A charged lysine stands out among the leucines in a helical stretch of the target, a secreted and surface protein from Bacillaceae containing fasciclin-like repeats.

The target sequence, possibly a single domain, is: MVETLKGEGPFTVFAPTDEAFNKLLKDLGITADELLARQDLKDILLYHVLPGKVMSGDLKEGMQAQTLAKKNVTISLDPVQVNEANVVTPDVEASNGVIHVIDKVLLPK

The binder, a nanobody, starts as: QVQLQESGGGLVQPGGSLRLSCAASGSISDFAIAGWYRQAPGKQREPVAISDALFALLYAEPVKGRFTISRDNAQNKVYLQMNSLKPEDTAVYYCWLLLLSDSGESWGQGTQVTVSS

Backbone model:
């Protein structure tokens, strides 16, 4: 219990499904090796993370949220989306924040 | 600053298995992103497997289905289980950790894996 406050945080993570990664590869016409070799891989990963614990109930239509990649994502409601990705499983509890499972990989704009 | 130390490398015959271990000097949070890279002689270092605690496992195509990355946050360790090893897997394997709080990277010293008859 006490260890749930270790490190900096809390964080919100938008976690793509395996199918979302496969769709990204198809849409970009690249292999998994090419995705893993991208120079911007770190920024892509950080683009999926917000500082603070942002539950689905905290989201507002048109909200801009700055990610750890220092670029914003845009929130839509009804249905709940981050940029163009649908949130398929919101509010998954984690020890230092919350996870929202999404159906599309977020790419920094 | 987190220090990383790999172990578990060695000489193995083709078709064999090894389990690499990476010990971190500090606590690994559930959201730290961990991975393994490798560098064969005369080649550039390439990613092998990347994981976070909770959602995505990305594997390079040559190792998919044969290697498995895993974590033990209670012991601050990251593992790479390598099965069905081939001579082309011969490389120095590096542990990699991305800390979300300061966006910093940490690299281990590397452990040699040699797959040879």

Every structure and every verdict on binding here comes from computation, not measurement. Numbering is sequential along each chain rather than by an antibody scheme. Substitutions are always in the binder, and the residues they touch are the target's. Each design is built on, and compared with, the best so far, called the incumbent.

The starting binder has no reliable pose, so no contacts can be assigned to the residues replaced in I33F+I50T+W96S+S103D, which spans all three CDRs. The variant is predicted to reduce affinity and is dropped. It also lacks a reliable pose, leaving the result unexplained.

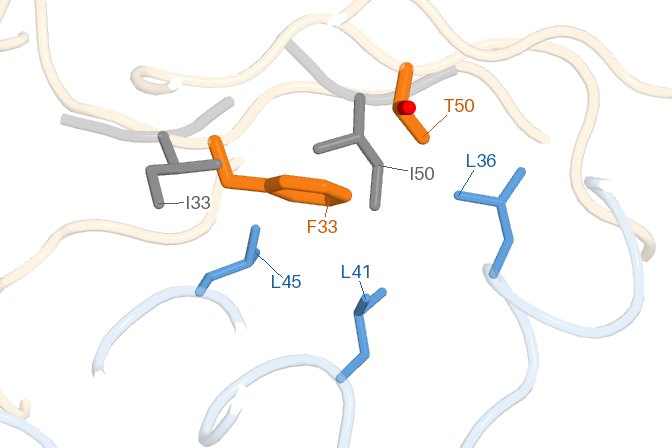
I33F+I50T near target Leu36, Leu41 and Leu45, with old side chains gray, new ones orange and target residues blue. Dashes in these pictures mark polar contacts in a single prediction; the text follows the consensus of the predictions, so the two can differ.

S27R+D30A+L100I+S103I alters CDR1 and CDR3 of the same unplaced binder. Interaction is predicted to be disfavoured, so the starting sequence stays. Again there is no trustworthy complex to interpret.

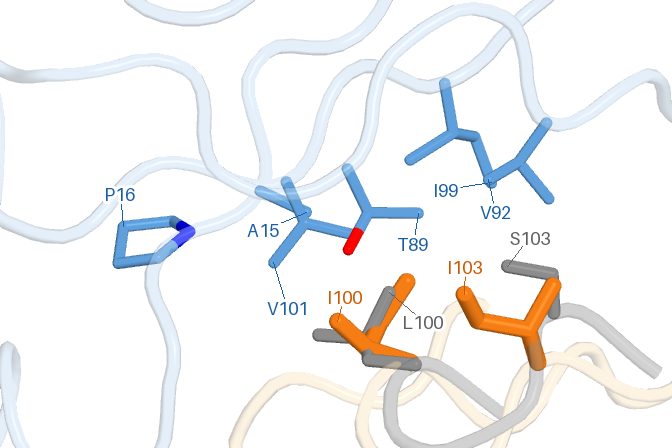
L100I+S103I near target Ala15, Pro16 and Ile99, with the old binder overlaid on the new pose.

D52S+L54V changes two CDR2 residues whose contacts are likewise unknown. The binder is expected to hold on more tightly, and this becomes the incumbent. A credible pose appears, with Val54 against target Leu45 and His48, and Ser52 grazing Leu45. Removing a charge beside a hydrophobic surface may help, as may the shorter side chain at 54, but neither is tested alone.

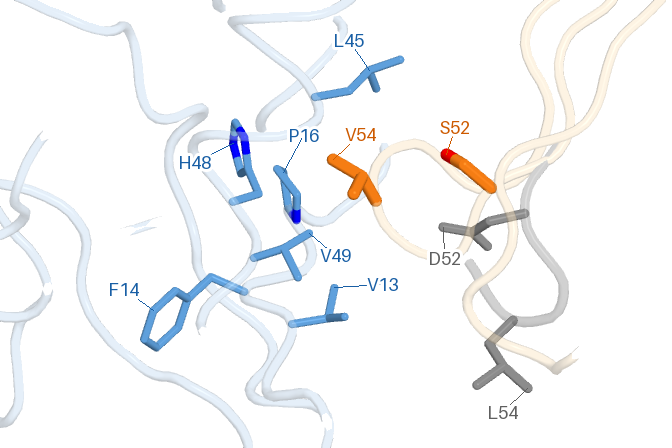
D52S+L54V near target Pro16, Leu45 and His48, with the old binder overlaid on the new pose.

S103A removes a CDR3 hydroxyl from a residue that brushes target Lys42, Leu46 and Leu68. The change is computed to be about neutral and is not kept. Alanine just reaches Leu46, suggesting that the hydroxyl contributes little.

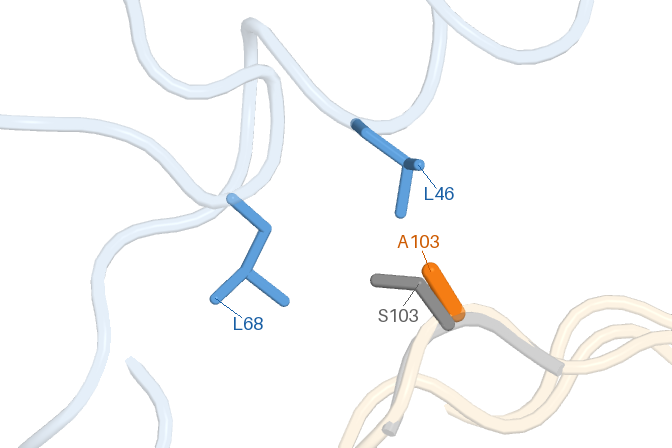
S103A beside target Leu46 and Leu68.

In G26A+F31E+F55M+L98G, binder Gly26 has no stable contact, but the other three do. Phe31 lies against target Phe11, Val13 and the region around Asn96; Phe55 against Pro16, Phe21, Ile44, Leu45 and Val105; and Leu98 against Lys42 and Leu46. Interaction is predicted to be strongly disfavoured, and the design is discarded. The pose becomes unreliable, plausibly because three hydrophobic anchors change at once.

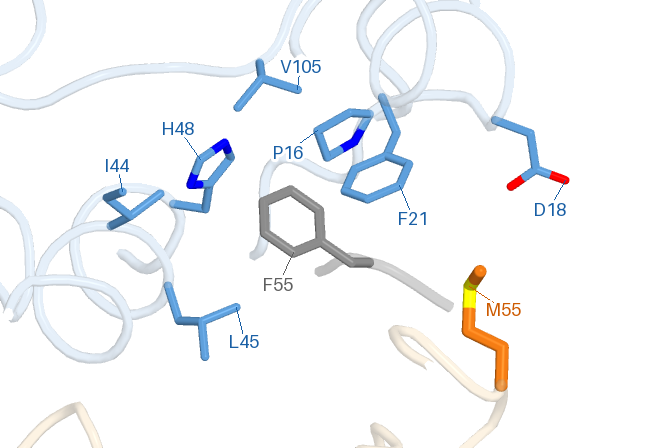
F55M near target Pro16, Phe21 and Leu45, with the variant overlaid on the earlier pose.

I33P+I50G+L58F+Y59H replaces binder Ile33, which rests on target Leu45, and three CDR2 residues touching Leu36, with Leu58 also reaching Phe21. The modelled grip is about as tight as before, so the incumbent stays. Pro33 keeps Leu45 and Phe58 keeps Leu36, while Gly50 and His59 make no lasting contact. These positions seem tolerant, although gains and losses could be cancelling.

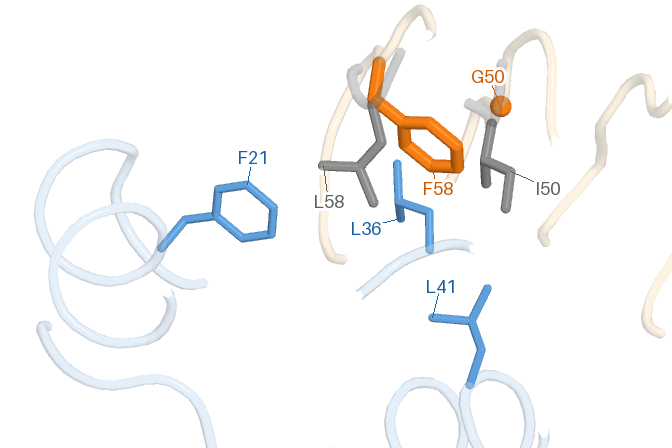
I50G+L58F beside target Phe21, Leu36 and Leu41.

A32L enlarges a CDR1 residue that has no consistent contact. It is predicted to enhance affinity and is carried forward. Leu32 only grazes target Glu8, but binder Ser29 gains a hydrogen bond to target Asn96, so the benefit may come indirectly from how the loop sits.

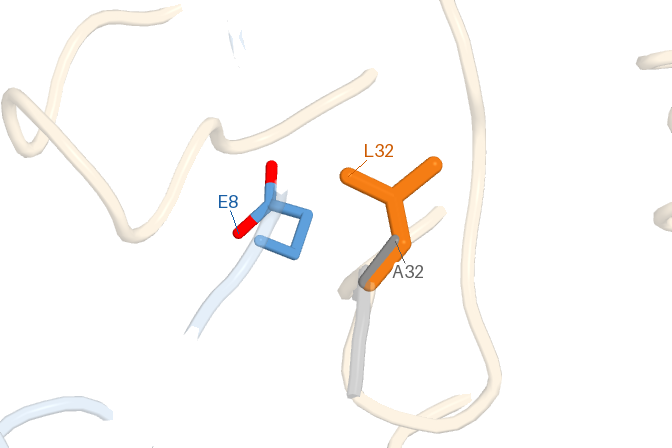
A32L beside target Glu8.

F31L removes the CDR1 ring lying on target Phe11, Val13, Ala94, Asn96, Gly97 and Ile99. Interaction is expected to be disfavoured, and phenylalanine stays. Leucine holds none of those contacts, the pose shifts and binder Ser29 loses its hydrogen bond, although binder Leu32 gains target Leu46. In this pose, the patch seems to need a broad ring.

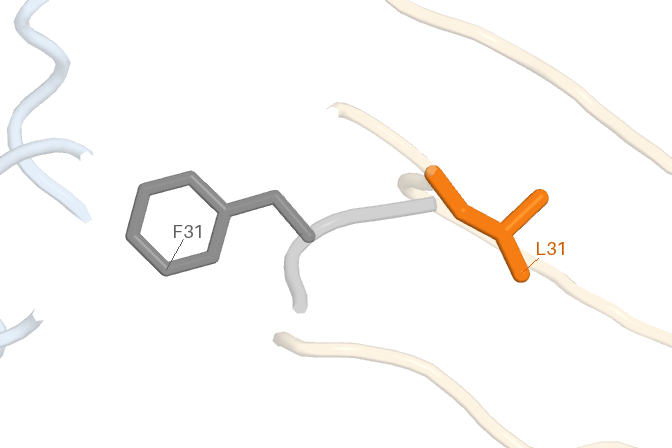
F31L, with the old binder overlaid on the new pose and no target residue close enough to draw.

In G26V+S27T+I33A+L58I, binder Gly26 brushes target Glu3 and Ser27 forms a backbone hydrogen bond with it, while Ile33 rests on Leu45 and Leu58 on Phe21 and Leu36. The binder is predicted to hold on more tightly, making this the incumbent. Ile58 keeps both partners, Ala33 only skims Leu45, and the pose shifts. The Glu3 contacts go, as do the Ser29 hydrogen bond and Phe31's packing on target Phe11 and Val13. In exchange, binder Leu32 settles onto target Leu45, Leu46 and Val49, a hydrophobic seat that may explain the gain.

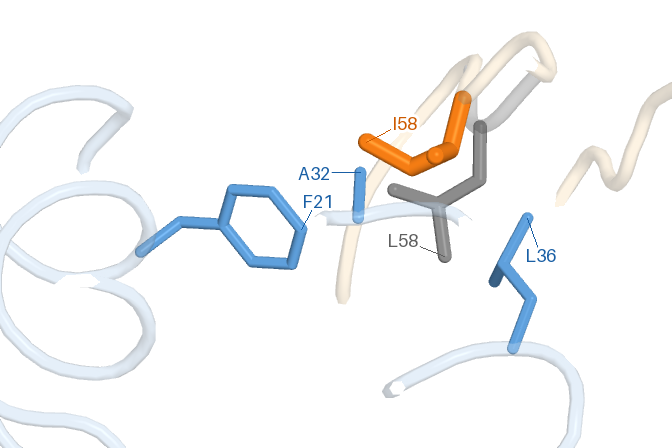
L58I beside target Phe21, Ala32 and Leu36.

E105D shortens a CDR3 acid that lies against target Lys42. The computed affinity rises, and the substitution is kept. Asp105 forms a salt bridge with the lysine. Since the charge is unchanged, the likely advantage is a better-placed carboxylate.

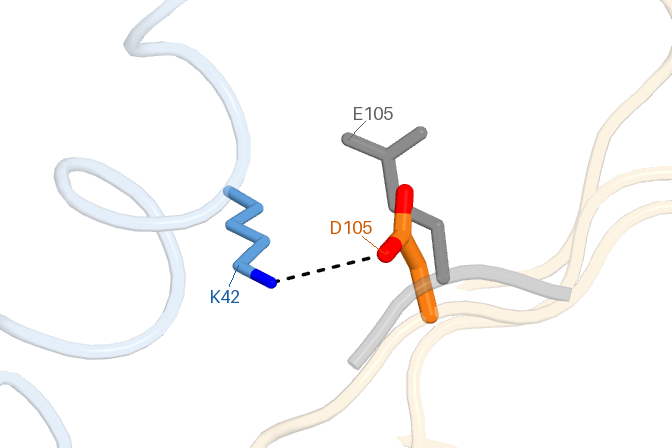
E105D beside target Lys42.

V54T+L98I+L99K+S101D involves binder Val54, on target Pro16, Leu45 and His48; Leu98, on Lys42, Leu45 and Leu46; Ser101, on Gly7; and Leu99, which has no steady partner. Interaction is predicted to be heavily disfavoured, and the design is dropped. Thr54 loses Pro16, Ile98 loses both leucines, and the two new charges merely graze Leu46. Binder Leu32 and Phe55 also lose target Val49 and Leu35, respectively. Added polarity and altered branching probably both suit this greasy surface poorly.

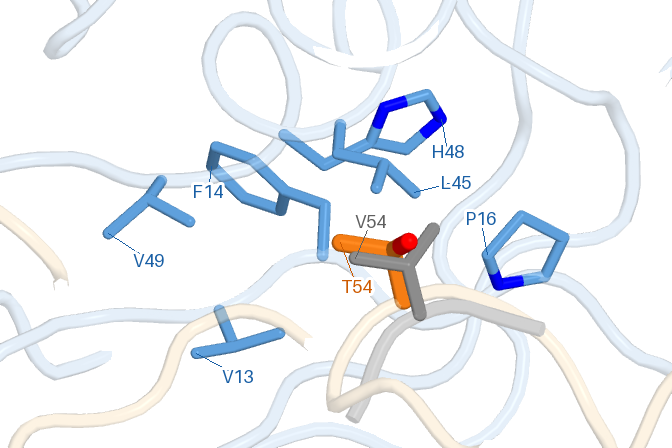
V54T beside target Pro16, Leu45 and His48.

L98M+G104S revisits binder Leu98, on target Lys42, Leu45 and Leu46, along with Gly104, which brushes Lys42. The modelled hold is far looser, so neither is kept. Met98 misses Leu46, while Ser104 still brushes Lys42. That small loss hardly explains so large a drop; the loop may also need glycine's backbone freedom.

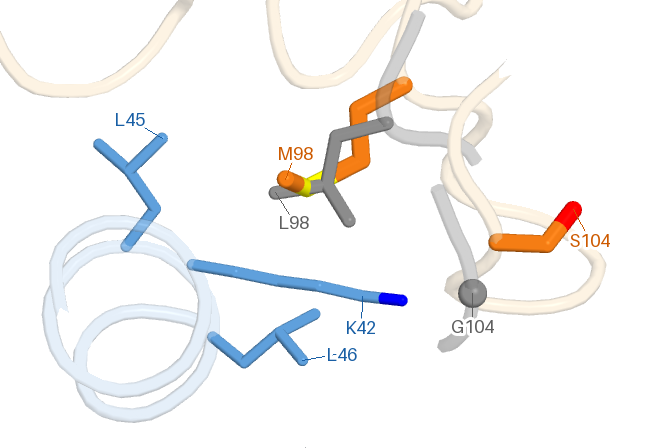
L98M+G104S beside target Lys42, Leu45 and Leu46.

W96I replaces a CDR3 tryptophan that only grazes target Leu45. Predicted affinity falls sharply, and tryptophan stays. Ile96 makes no stable contact and the pose shifts. Binder Leu99 gains a backbone hydrogen bond to target Lys42, but binder Leu32, Val54 and Phe55 lose target Val49, Pro16 and Leu35, respectively. The tryptophan probably supports the binding loops, a role that its light contact conceals.

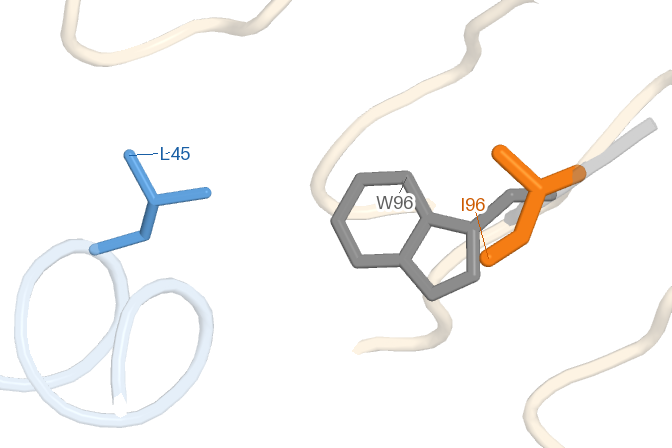
W96I beside target Leu45.

In D30Y+L32I+I58M+S101Q, binder Asp30 has no steady partner, Leu32 sits on target Leu45, Leu46 and Val49, Ile58 on Phe21 and Leu36, and Ser101 on Gly7. Interaction is expected to be disfavoured, and the incumbent stays. Tyr30 reaches Asn96, Gln101 reaches Glu8 and Met58 keeps its partners. However, Ile32 loses Leu45 and only skims Leu46, Val49 and Leu68, and binder Val54 and Phe55 each lose a contact. New peripheral contacts apparently cannot offset looser central packing.

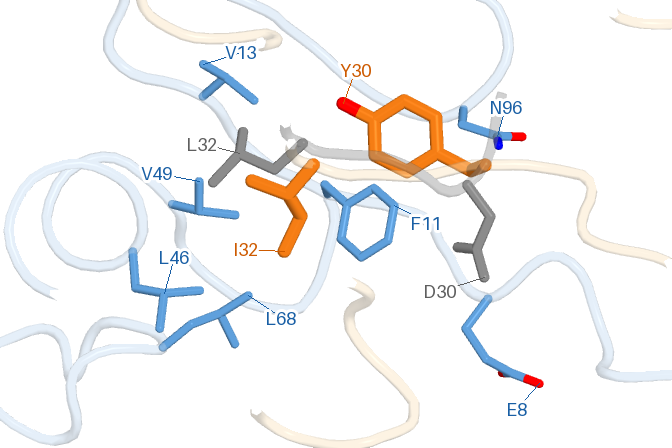
D30Y+L32I near target Leu46, Val49 and Asn96.

A53L+L100M+S103A changes binder Ala53, which brushes target Val13 and Ala15; Leu100, on Phe11 and Val49; and Ser103, on Leu46. The binder is predicted to grip more tightly, and all three are carried forward. Leu53 now packs against Val13, Met100 spans Phe11 and Leu68, and Ala103 keeps Leu46. S103A alone was about neutral in an earlier pose, so fuller hydrophobic packing at 53 or 100 is the likelier cause.

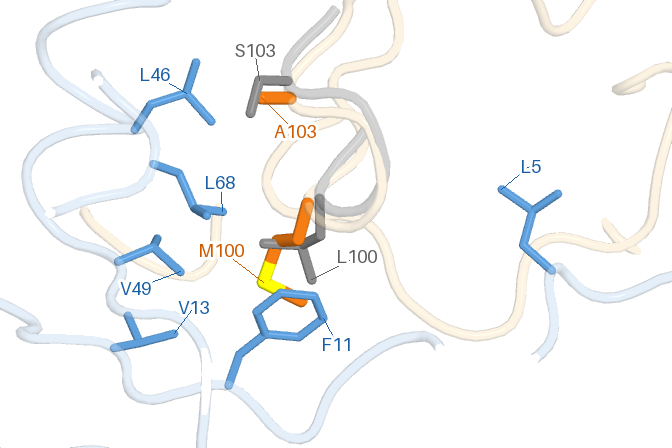
L100M+S103A near target Phe11, Leu46 and Leu68.

L32I+Y59R+L98W+M100L replaces binder Leu32 and Leu98, which share target Leu45 and Leu46; Tyr59, which brushes Asp33; and Met100, on Phe11 and Leu68. The computed affinity drops steeply, and the design is discarded. Trp98 and Leu100 retain their partners and Arg59 makes only glancing contacts, but Ile32 has no stable contact. Binder Pro47 and Phe55 also lose target Ala37 and Leu35, respectively. Isoleucine again seems a poor fit at 32, though the bulky tryptophan may share the blame.

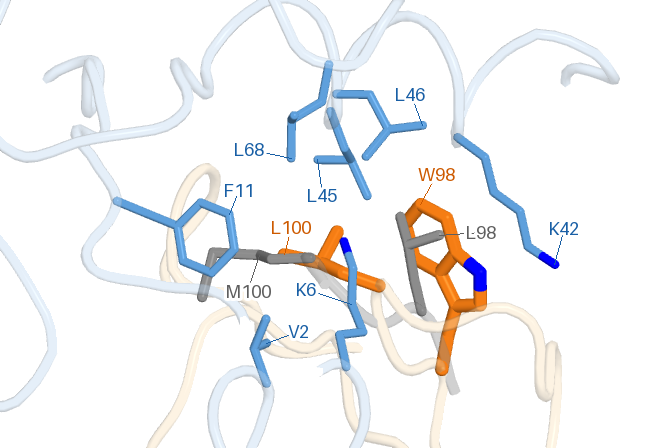
L98W+M100L near target Phe11, Lys42, Leu45 and Leu46.

D30W+A103Y puts large rings in place of binder Asp30, which now hydrogen-bonds to target Asn96, and Ala103, on Leu46. Interaction is predicted to be disfavoured, so neither is kept. Trp30 touches Asn96 without the hydrogen bond, and Tyr103 trades Leu46 for Leu5. The added bulk seems not to repay those losses.

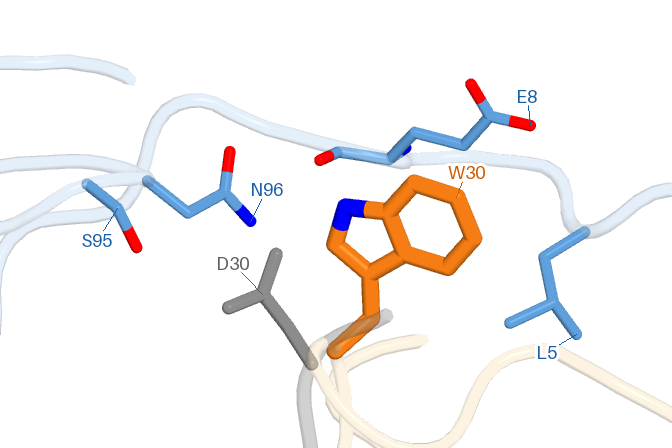
D30W near target Glu8, Ser95 and Asn96.

The best design overall is the one that adds A53L+L100M+S103A to D52S+L54V, A32L, G26V+S27T+I33A+L58I and E105D. It is predicted to bind far better than the start, with a confidently modelled interface.

Its sequence is: QVQLQESGGGLVQPGGSLRLSCAASVTISDFLAAGWYRQAPGKQREPVAISSLVFALIYAEPVKGRFTISRDNAQNKVYLQMNSLKPEDTAVYYCWLLLMSDAGDSWGQGTQVTVSS

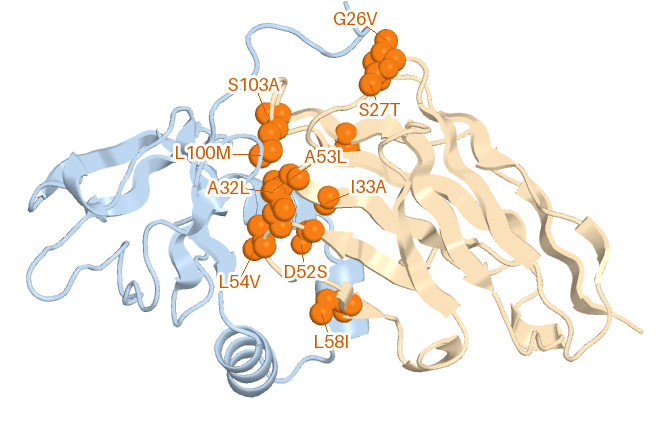
The final complex, with the target pale blue, the binder pale orange and side chains that differ from the start as orange spheres.

The predictions favour hydrophobic side chains of the right shape around target Leu45 and Leu46: binder leucines at 32 and 98, valine at 54 and phenylalanine at 55. Binder Ile50, Ile58 and framework Pro47 cover target Leu36, with 50 and 58 apparently more forgiving, while binder Leu53 and Met100 extend the interface to target Val13, Phe11 and Leu68.

The favoured polar contacts are binder Asp105 with target Lys42 and binder Asp30 with target Asn96. From the framework, binder Tyr37 and Glu61 add backbone-involving hydrogen bonds with target Leu36 and Asp33.

Above all, the predictions argue against trading binder Trp96 for a smaller residue. They also discourage isoleucine at 32, replacing Leu98, polarity at 54 and large rings at 30 or 103, although those warnings come from combined substitutions and are less certain.